# Nanobody mutations against a *Thermosyntropha lipolytica* beta-lactamase family protein

Target, a beta-lactamase enzyme family protein from *Thermosyntropha lipolytica*: MISPSENMQGIMMIGFFIRPVLPRLYTLAVLLEQAGSGRIGLDEDYVLRAEDKYVQGTRVEGSGILKGMKPGKIYSYRELAYLMITASDNVAANIILDRIGFPIVNKNMLKYYFL

Starting nanobody binder, numbered sequentially along its chain: QVQLVESGGGLAKPGGSLRLSCVATGTILRIRTMGWYRQAPGKDRELVAEIASDGSTNYADSVKGRFTISRDDAKNAVYLQMSDLKSEDTAVYYCNIFARLRRNGNEFSRTYWGQGTRVTVSS

Every structure and outcome here is a computed prediction, and none comes from an experiment.

## F98L and N106I

Q: What happens when the binder's CDR3 takes F98L and N106I?

A: Predicted affinity increases. Leucine packs against target Y46 and R49 as phenylalanine did, so an aromatic ring seems unnecessary here. Binder N106 had no lasting contact, whereas I106 grazes target R39 and G101. Elsewhere, binder T33 now packs against target R49, binder L47 meets target P71, and binder E50 hydrogen-bonds to the backbone of target A50. Neither mutation can be credited alone, and both carry forward in the parent, the best design so far.

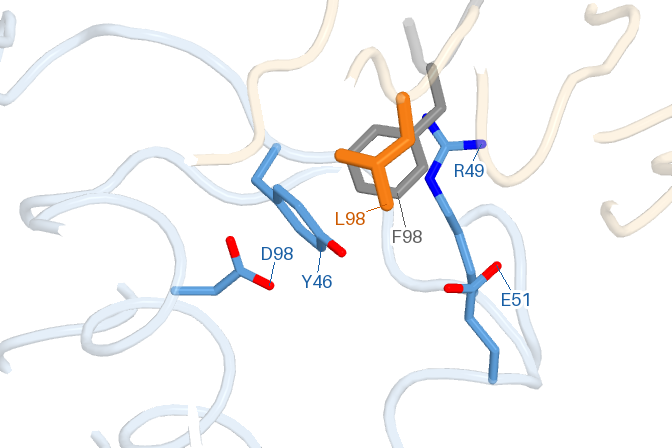
Binder F98L beside target Y46, R49, E51 and D98, with the old side chain gray, the new one orange and the target's residues blue. Here and below, any dashes link polar atoms that lie close in one sampled model; some don't hold up in repeat predictions, and the text doesn't count them.

## A52D

Q: How does the parent respond to A52D in CDR2?

A: Predicted affinity decreases sharply. Binder A52 makes no stable contact, yet with aspartate there the complex cannot be placed reliably. Target E51 lies nearby, so repulsion between carboxylates is a plausible cause.

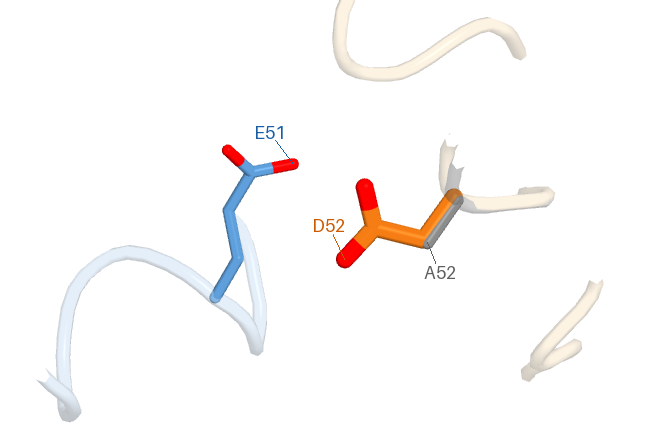
Binder A52D near target E51, overlaid on the parent's pose.

## L98I and T111V

Q: What do L98I and T111V, both in CDR3, do together?

A: They bring a large decrease in predicted affinity. In the parent, binder L98 rests against target Y46 and R49, and binder T111 brushes target D45, Y46, V47 and R49. The candidate has no dependable pose. Isoleucine branches closer to the backbone than leucine, and valine lacks threonine's hydroxyl, so either could upset the fit.

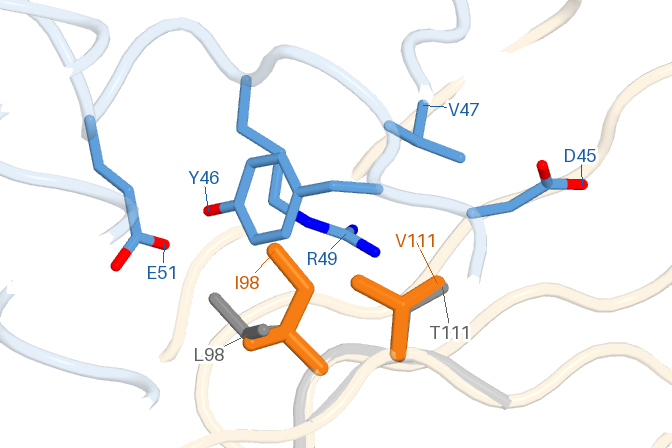
Binder L98I and T111V on the parent's pose, with target D45, Y46, V47, R49 and E51.

## T33Q and L98Q

Q: Suppose the binder takes T33Q in CDR1 and L98Q in CDR3. What follows?

A: Predicted affinity falls steeply. Binder T33 packs against target R49 and hydrogen-bonds to R49 and E51, while binder L98 supplies nonpolar packing beside it. With the glutamines, no clear binding mode emerges. Glutamine may be too long for the first site or too polar for the second.

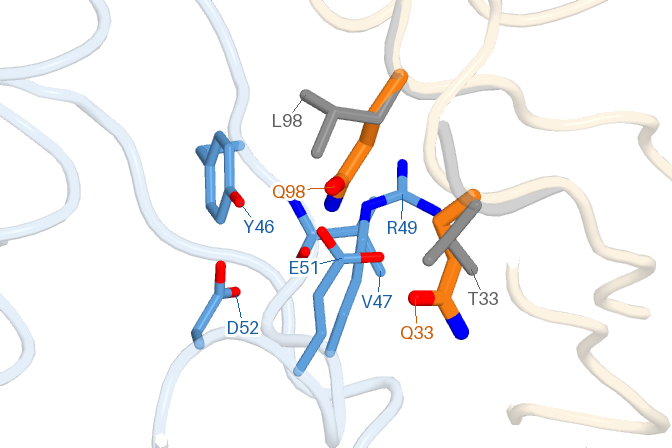
Binder T33Q and L98Q overlaid on the parent's pose, near target Y46, R49 and E51.

## S109W

Q: What is the effect of S109W in CDR3?

A: The decrease in predicted affinity is large. Binder S109 hydrogen-bonds to D98, on a target helix, through both backbone and side chain. Tryptophan leaves the pose uncertain, probably because its bulky ring does not fit where the loop runs so close to the target.

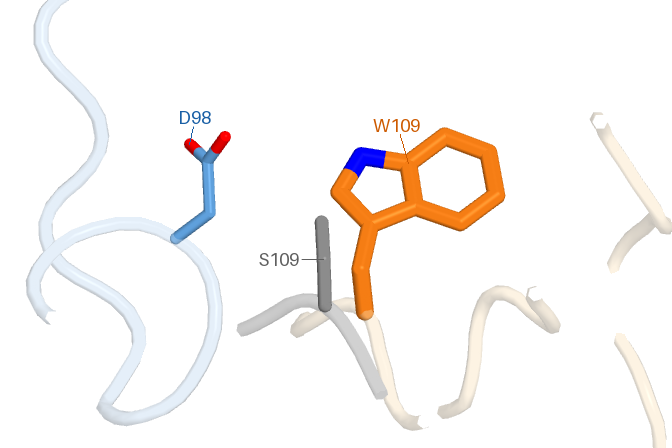
Binder S109W next to target D98.

## E50R

Q: What comes of reversing a CDR2 charge with E50R?

A: Predicted affinity drops markedly. Binder E50 accepts a hydrogen bond from the backbone of target A50, which an arginine side chain cannot do. The mutation also puts positive charge near target R49. Either effect could explain why the candidate has no trustworthy pose.

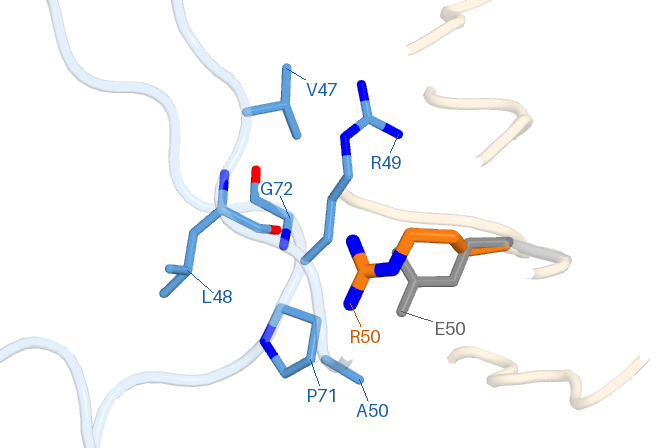
Binder E50R placed on the parent's pose, with target R49, A50 and P71 among its neighbors.

## T33D and F108D

Q: How does the binder fare with T33D in CDR1 and F108D in CDR3?

A: Its predicted affinity is far lower. Binder T33 hydrogen-bonds to target E51, which an aspartate might repel. Binder F108 lies against target R99, and aspartate gives up that broad ring surface, even though its charge complements arginine. The pose is unresolved, and the mutations' shares cannot be separated.

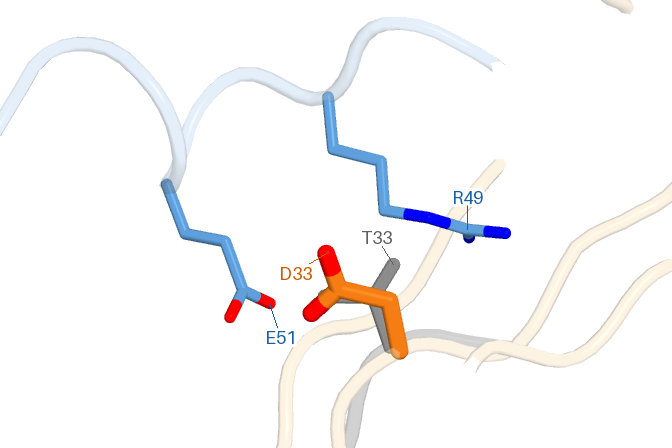
Binder T33D superposed on the parent's pose, beside target R49 and E51.

## L29Y and S56I

Q: What about L29Y in CDR1 together with S56I in CDR2?

A: Predicted affinity increases. Neither binder position touches the target consistently, before or after. Binder R110 gains packing against target R99, but the contacts do not show how the mutations help or which one matters. This candidate becomes the parent.

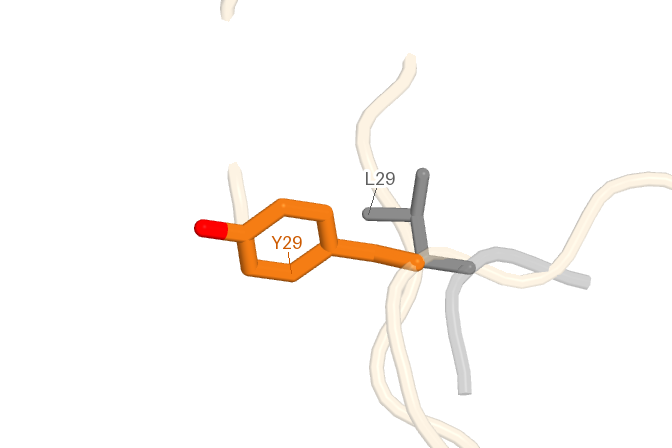
Binder L29Y, with no target residue close enough to draw.

## I106L and S109G

Q: Where do the CDR3 mutations I106L and S109G leave the binder?

A: Predicted affinity is essentially unchanged. Binder L106 packs against target R39, which isoleucine only grazed. Binder G109 loses serine's hydroxyl but still hydrogen-bonds to target D98 through its backbone. Binder F108 also gains packing against target R39, and binder T111 bonds to the backbone of target D45 and packs against Y46. The hydroxyl seems dispensable in this setting, but added contacts bring no net gain, so the parent stays.

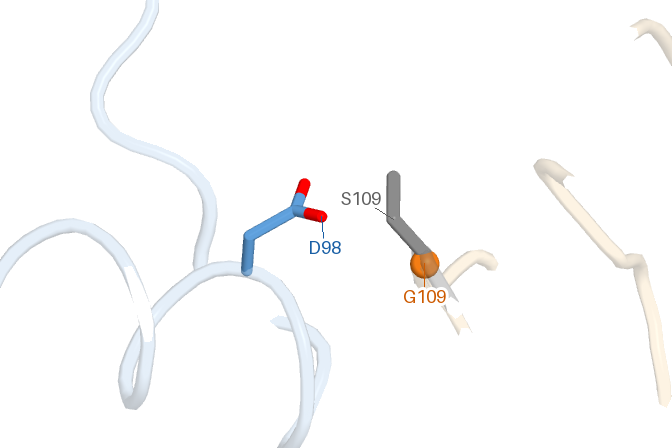
Binder S109G alongside target D98.

## E50T and R100N

Q: What results from pairing E50T in CDR2 with R100N in CDR3?

A: A large decrease in predicted affinity results. Threonine is probably too short to reach the backbone of target A50 as binder E50 does. Binder R100 packs against target P103 and forms a salt bridge with target D98, which neutral asparagine cannot make. Either loss might account for the lack of a credible pose.

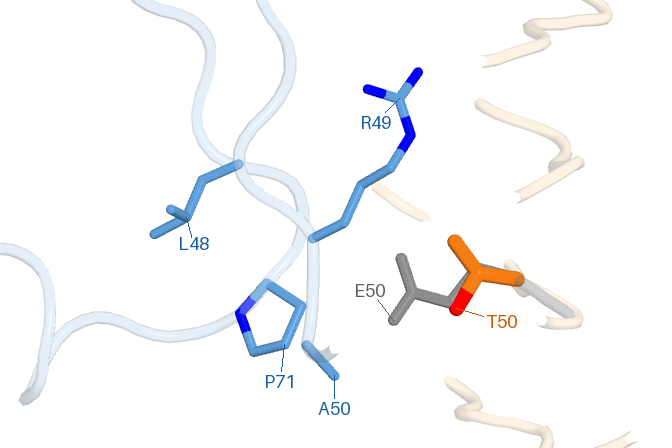
Binder E50T laid onto the parent's pose, near target L48, R49, A50 and P71.

## A52D with Y29 and I56

Q: What does A52D do in a parent that now carries Y29 and I56?

A: Predicted affinity decreases, though less severely than before. Where alanine had no regular contact, binder D52 just reaches target E51, and binder E50 loses its bond to the backbone of target A50. Both results fit the idea that an acid is unwelcome so near target E51.

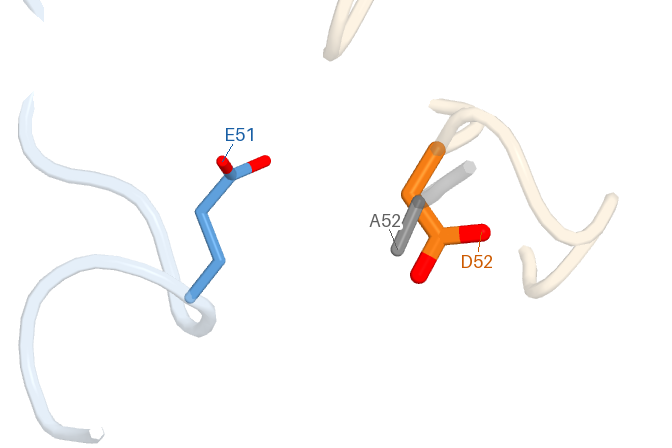
Binder A52D beside target E51.

## T33Q and R110Q

Q: What happens with T33Q in CDR1 and R110Q in CDR3?

A: Predicted affinity decreases greatly. Binder T33 packs against target R49 and hydrogen-bonds to E51. Binder R110 forms a salt bridge with target E44 and lies against R99 despite their like charges. Glutamine at 110 would remove the repulsion but also the bridge. No reliable pose remains, and since T33Q again has a partner, its own effect is unknown.

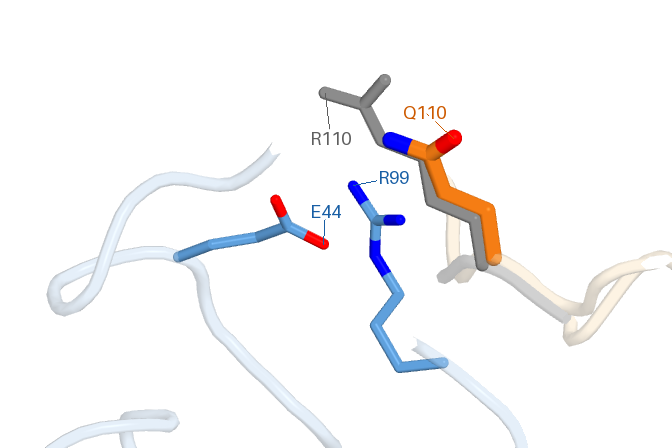
Binder R110Q overlaid on the parent's pose, with target E44 and R99.

## S109Q

Q: How does S109Q in CDR3 compare with the parent?

A: Its predicted affinity is much lower. Binder Q109 keeps serine's hydrogen bonding to target D98 and even adds packing there. However, binder E50 loses its bond to target A50, and binder R110 its salt bridge with target E44. The larger side chain may shift the binder, so that a local gain costs contacts elsewhere.

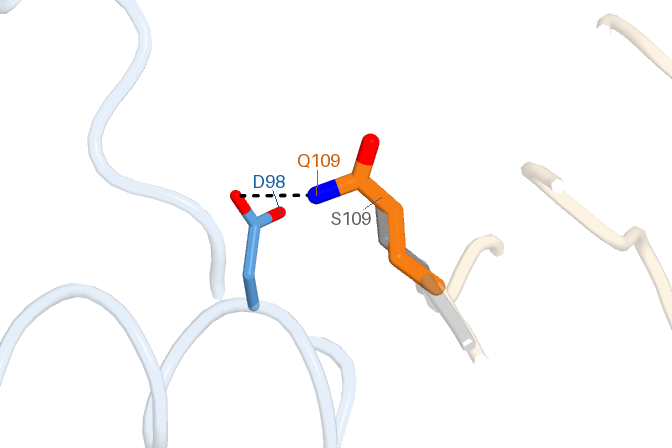
Binder S109Q against target D98.

## L98E

Q: What does the single CDR3 mutation L98E do?

A: It decreases predicted affinity substantially. Binder L98 packs against target Y46 and R49, whereas the glutamate candidate has no well-defined pose. Pairing an acid with R49 looks attractive, but target E51 and D98 are also close. The site appears to prefer nonpolar packing, consistent with both phenylalanine and leucine fitting there.

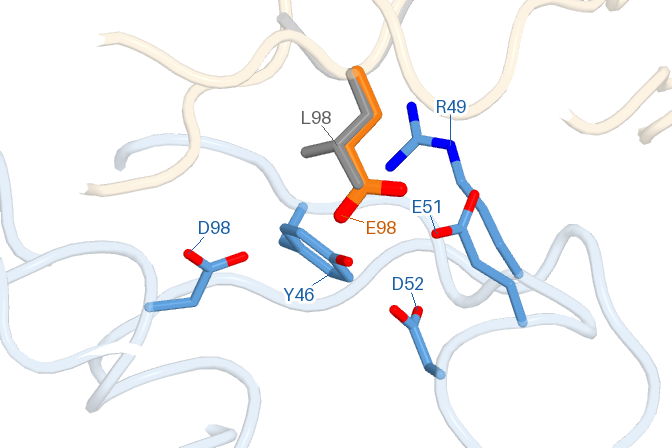
Binder L98E on the parent's pose, among target Y46, R49, E51, D52 and D98.

## R32V

Q: What is the outcome of R32V in CDR1?

A: Predicted affinity decreases strongly. In this parent, binder R32 packs against target E51 and forms salt bridges with target E51 and D98. Valine has neither the reach nor the charge for this acidic patch, which likely explains why the pose becomes uncertain.

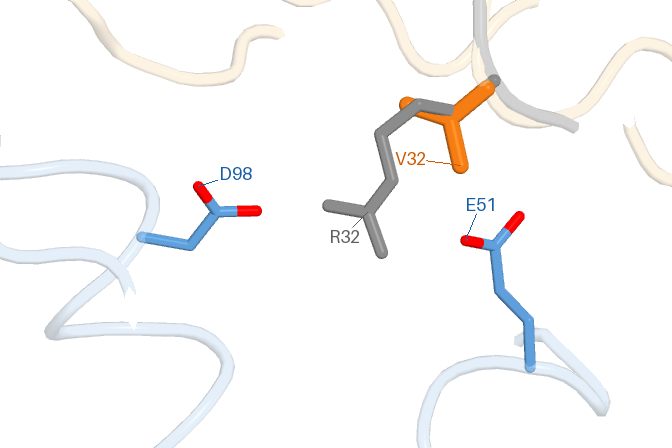
Binder R32V superposed on the parent's pose, near target E51 and D98.

## R32I and S109D

Q: And if R32I in CDR1 is combined with S109D in CDR3?

A: Predicted affinity again shows a large decrease. Isoleucine cannot form the salt bridges of binder R32, while aspartate at 109 puts an acid where serine hydrogen-bonded to target D98. Both changes make the binder more negative opposite an acidic surface, and either could be why no firm pose is found.

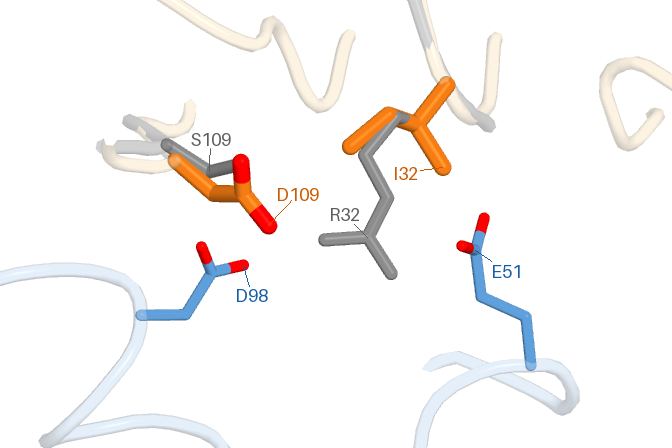
Binder R32I and S109D laid onto the parent's pose, with target E51 and D98.

## D54G

Q: What follows from D54G in CDR2?

A: Predicted affinity increases. Binder position 54 has no persistent contact as either residue, and the gains appear in CDR3. Binder R102 packs against target I104, though near the like charge of K107, and binder G105 makes a backbone-to-backbone hydrogen bond with I104. Removing a charge or freeing the CDR2 backbone might help indirectly, but the contacts do not establish a link. G54 joins the parent.

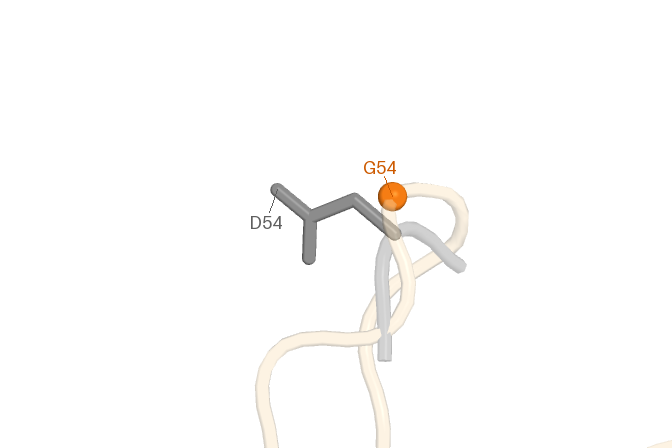
Binder D54G, with no target residue near enough to be shown.

## E50D

Q: What does shortening a CDR2 side chain with E50D do?

A: Predicted affinity decreases by a wide margin. Binder D50 keeps the charge but loses the hydrogen bond to target A50, and the contacts of binder R102 and G105 with target I104 disappear too. Taken with the arginine and threonine candidates, this suggests the site needs glutamate's length as well as its carboxylate.

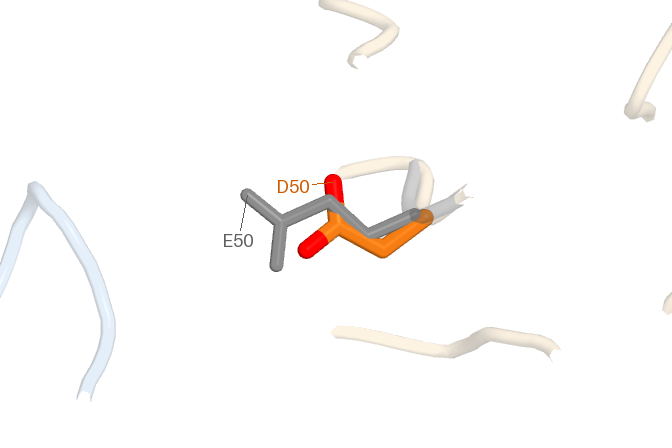
Binder E50D, with the parent laid onto the candidate's pose and no target residue close enough to draw.

## R100K and R110E

Q: How do R100K and R110E in CDR3 turn out?

A: They produce a steep decrease in predicted affinity. Binder R100 forms a salt bridge with target D98 while sitting near K107, and lysine keeps its charge but not its hydrogen-bonding geometry. Binder R110 packs against target R99. Glutamate could complement that arginine but might be repelled by target E44. With no reliable pose, the cause stays open.

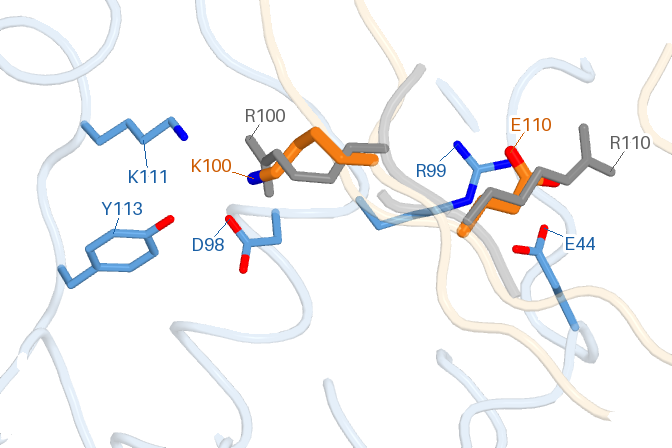
Binder R100K and R110E overlaid on the parent's pose, with target E44, D98 and R99 among the residues drawn.

## What the target wants from a binder

The best design carries L29Y, D54G, S56I, F98L and N106I. Its predicted affinity is far higher than the starting nanobody's, and its interface is modelled with confidence.

Its sequence: QVQLVESGGGLAKPGGSLRLSCVATGTIYRIRTMGWYRQAPGKDRELVAEIASGGITNYADSVKGRFTISRDDAKNAVYLQMSDLKSEDTAVYYCNILARLRRNGIEFSRTYWGQGTRVTVSS

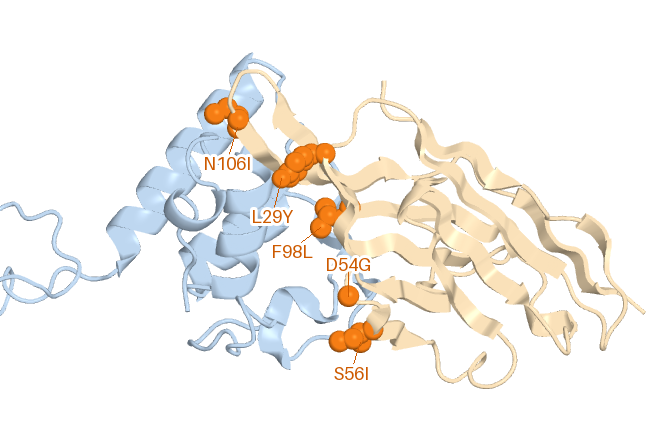
The final complex, with the target pale blue, the binder pale orange and the side chains that differ from the start as orange spheres.

The predictions favor nonpolar packing on the target's strands and adjoining loop. Binder L98 covers target Y46 and R49, while framework Y37, L47 and W113 cover target V47, G72 and I74. Beside them, they favor polar groups of the right length: a compact T33 for target R49 and E51, and a full-length E50 for the backbone of target A50.

At target D98, they favor a positive binder R100 and a small residue at 109 that lets the backbone approach. Binder R32 also seems worth keeping, since replacing it alone is costly, although its salt bridges are not steady features of the final model.

The rest of CDR3 lies along the target's helices and loops. Binder R102 and G105 engage target I104, and binder I106 packs against target G101 and F102. Binder E107 bonds to the backbone of target F102 and pairs with K107, while binder F108 and R110 rest against target R39 and R99, respectively.

The predictions disfavor an acid at binder position 52 or 98, larger side chains at 109, and every tested replacement of E50. Changes at T33, R100, F108 and R110 fare poorly too, but appear only in pairs, so those warnings are less certain.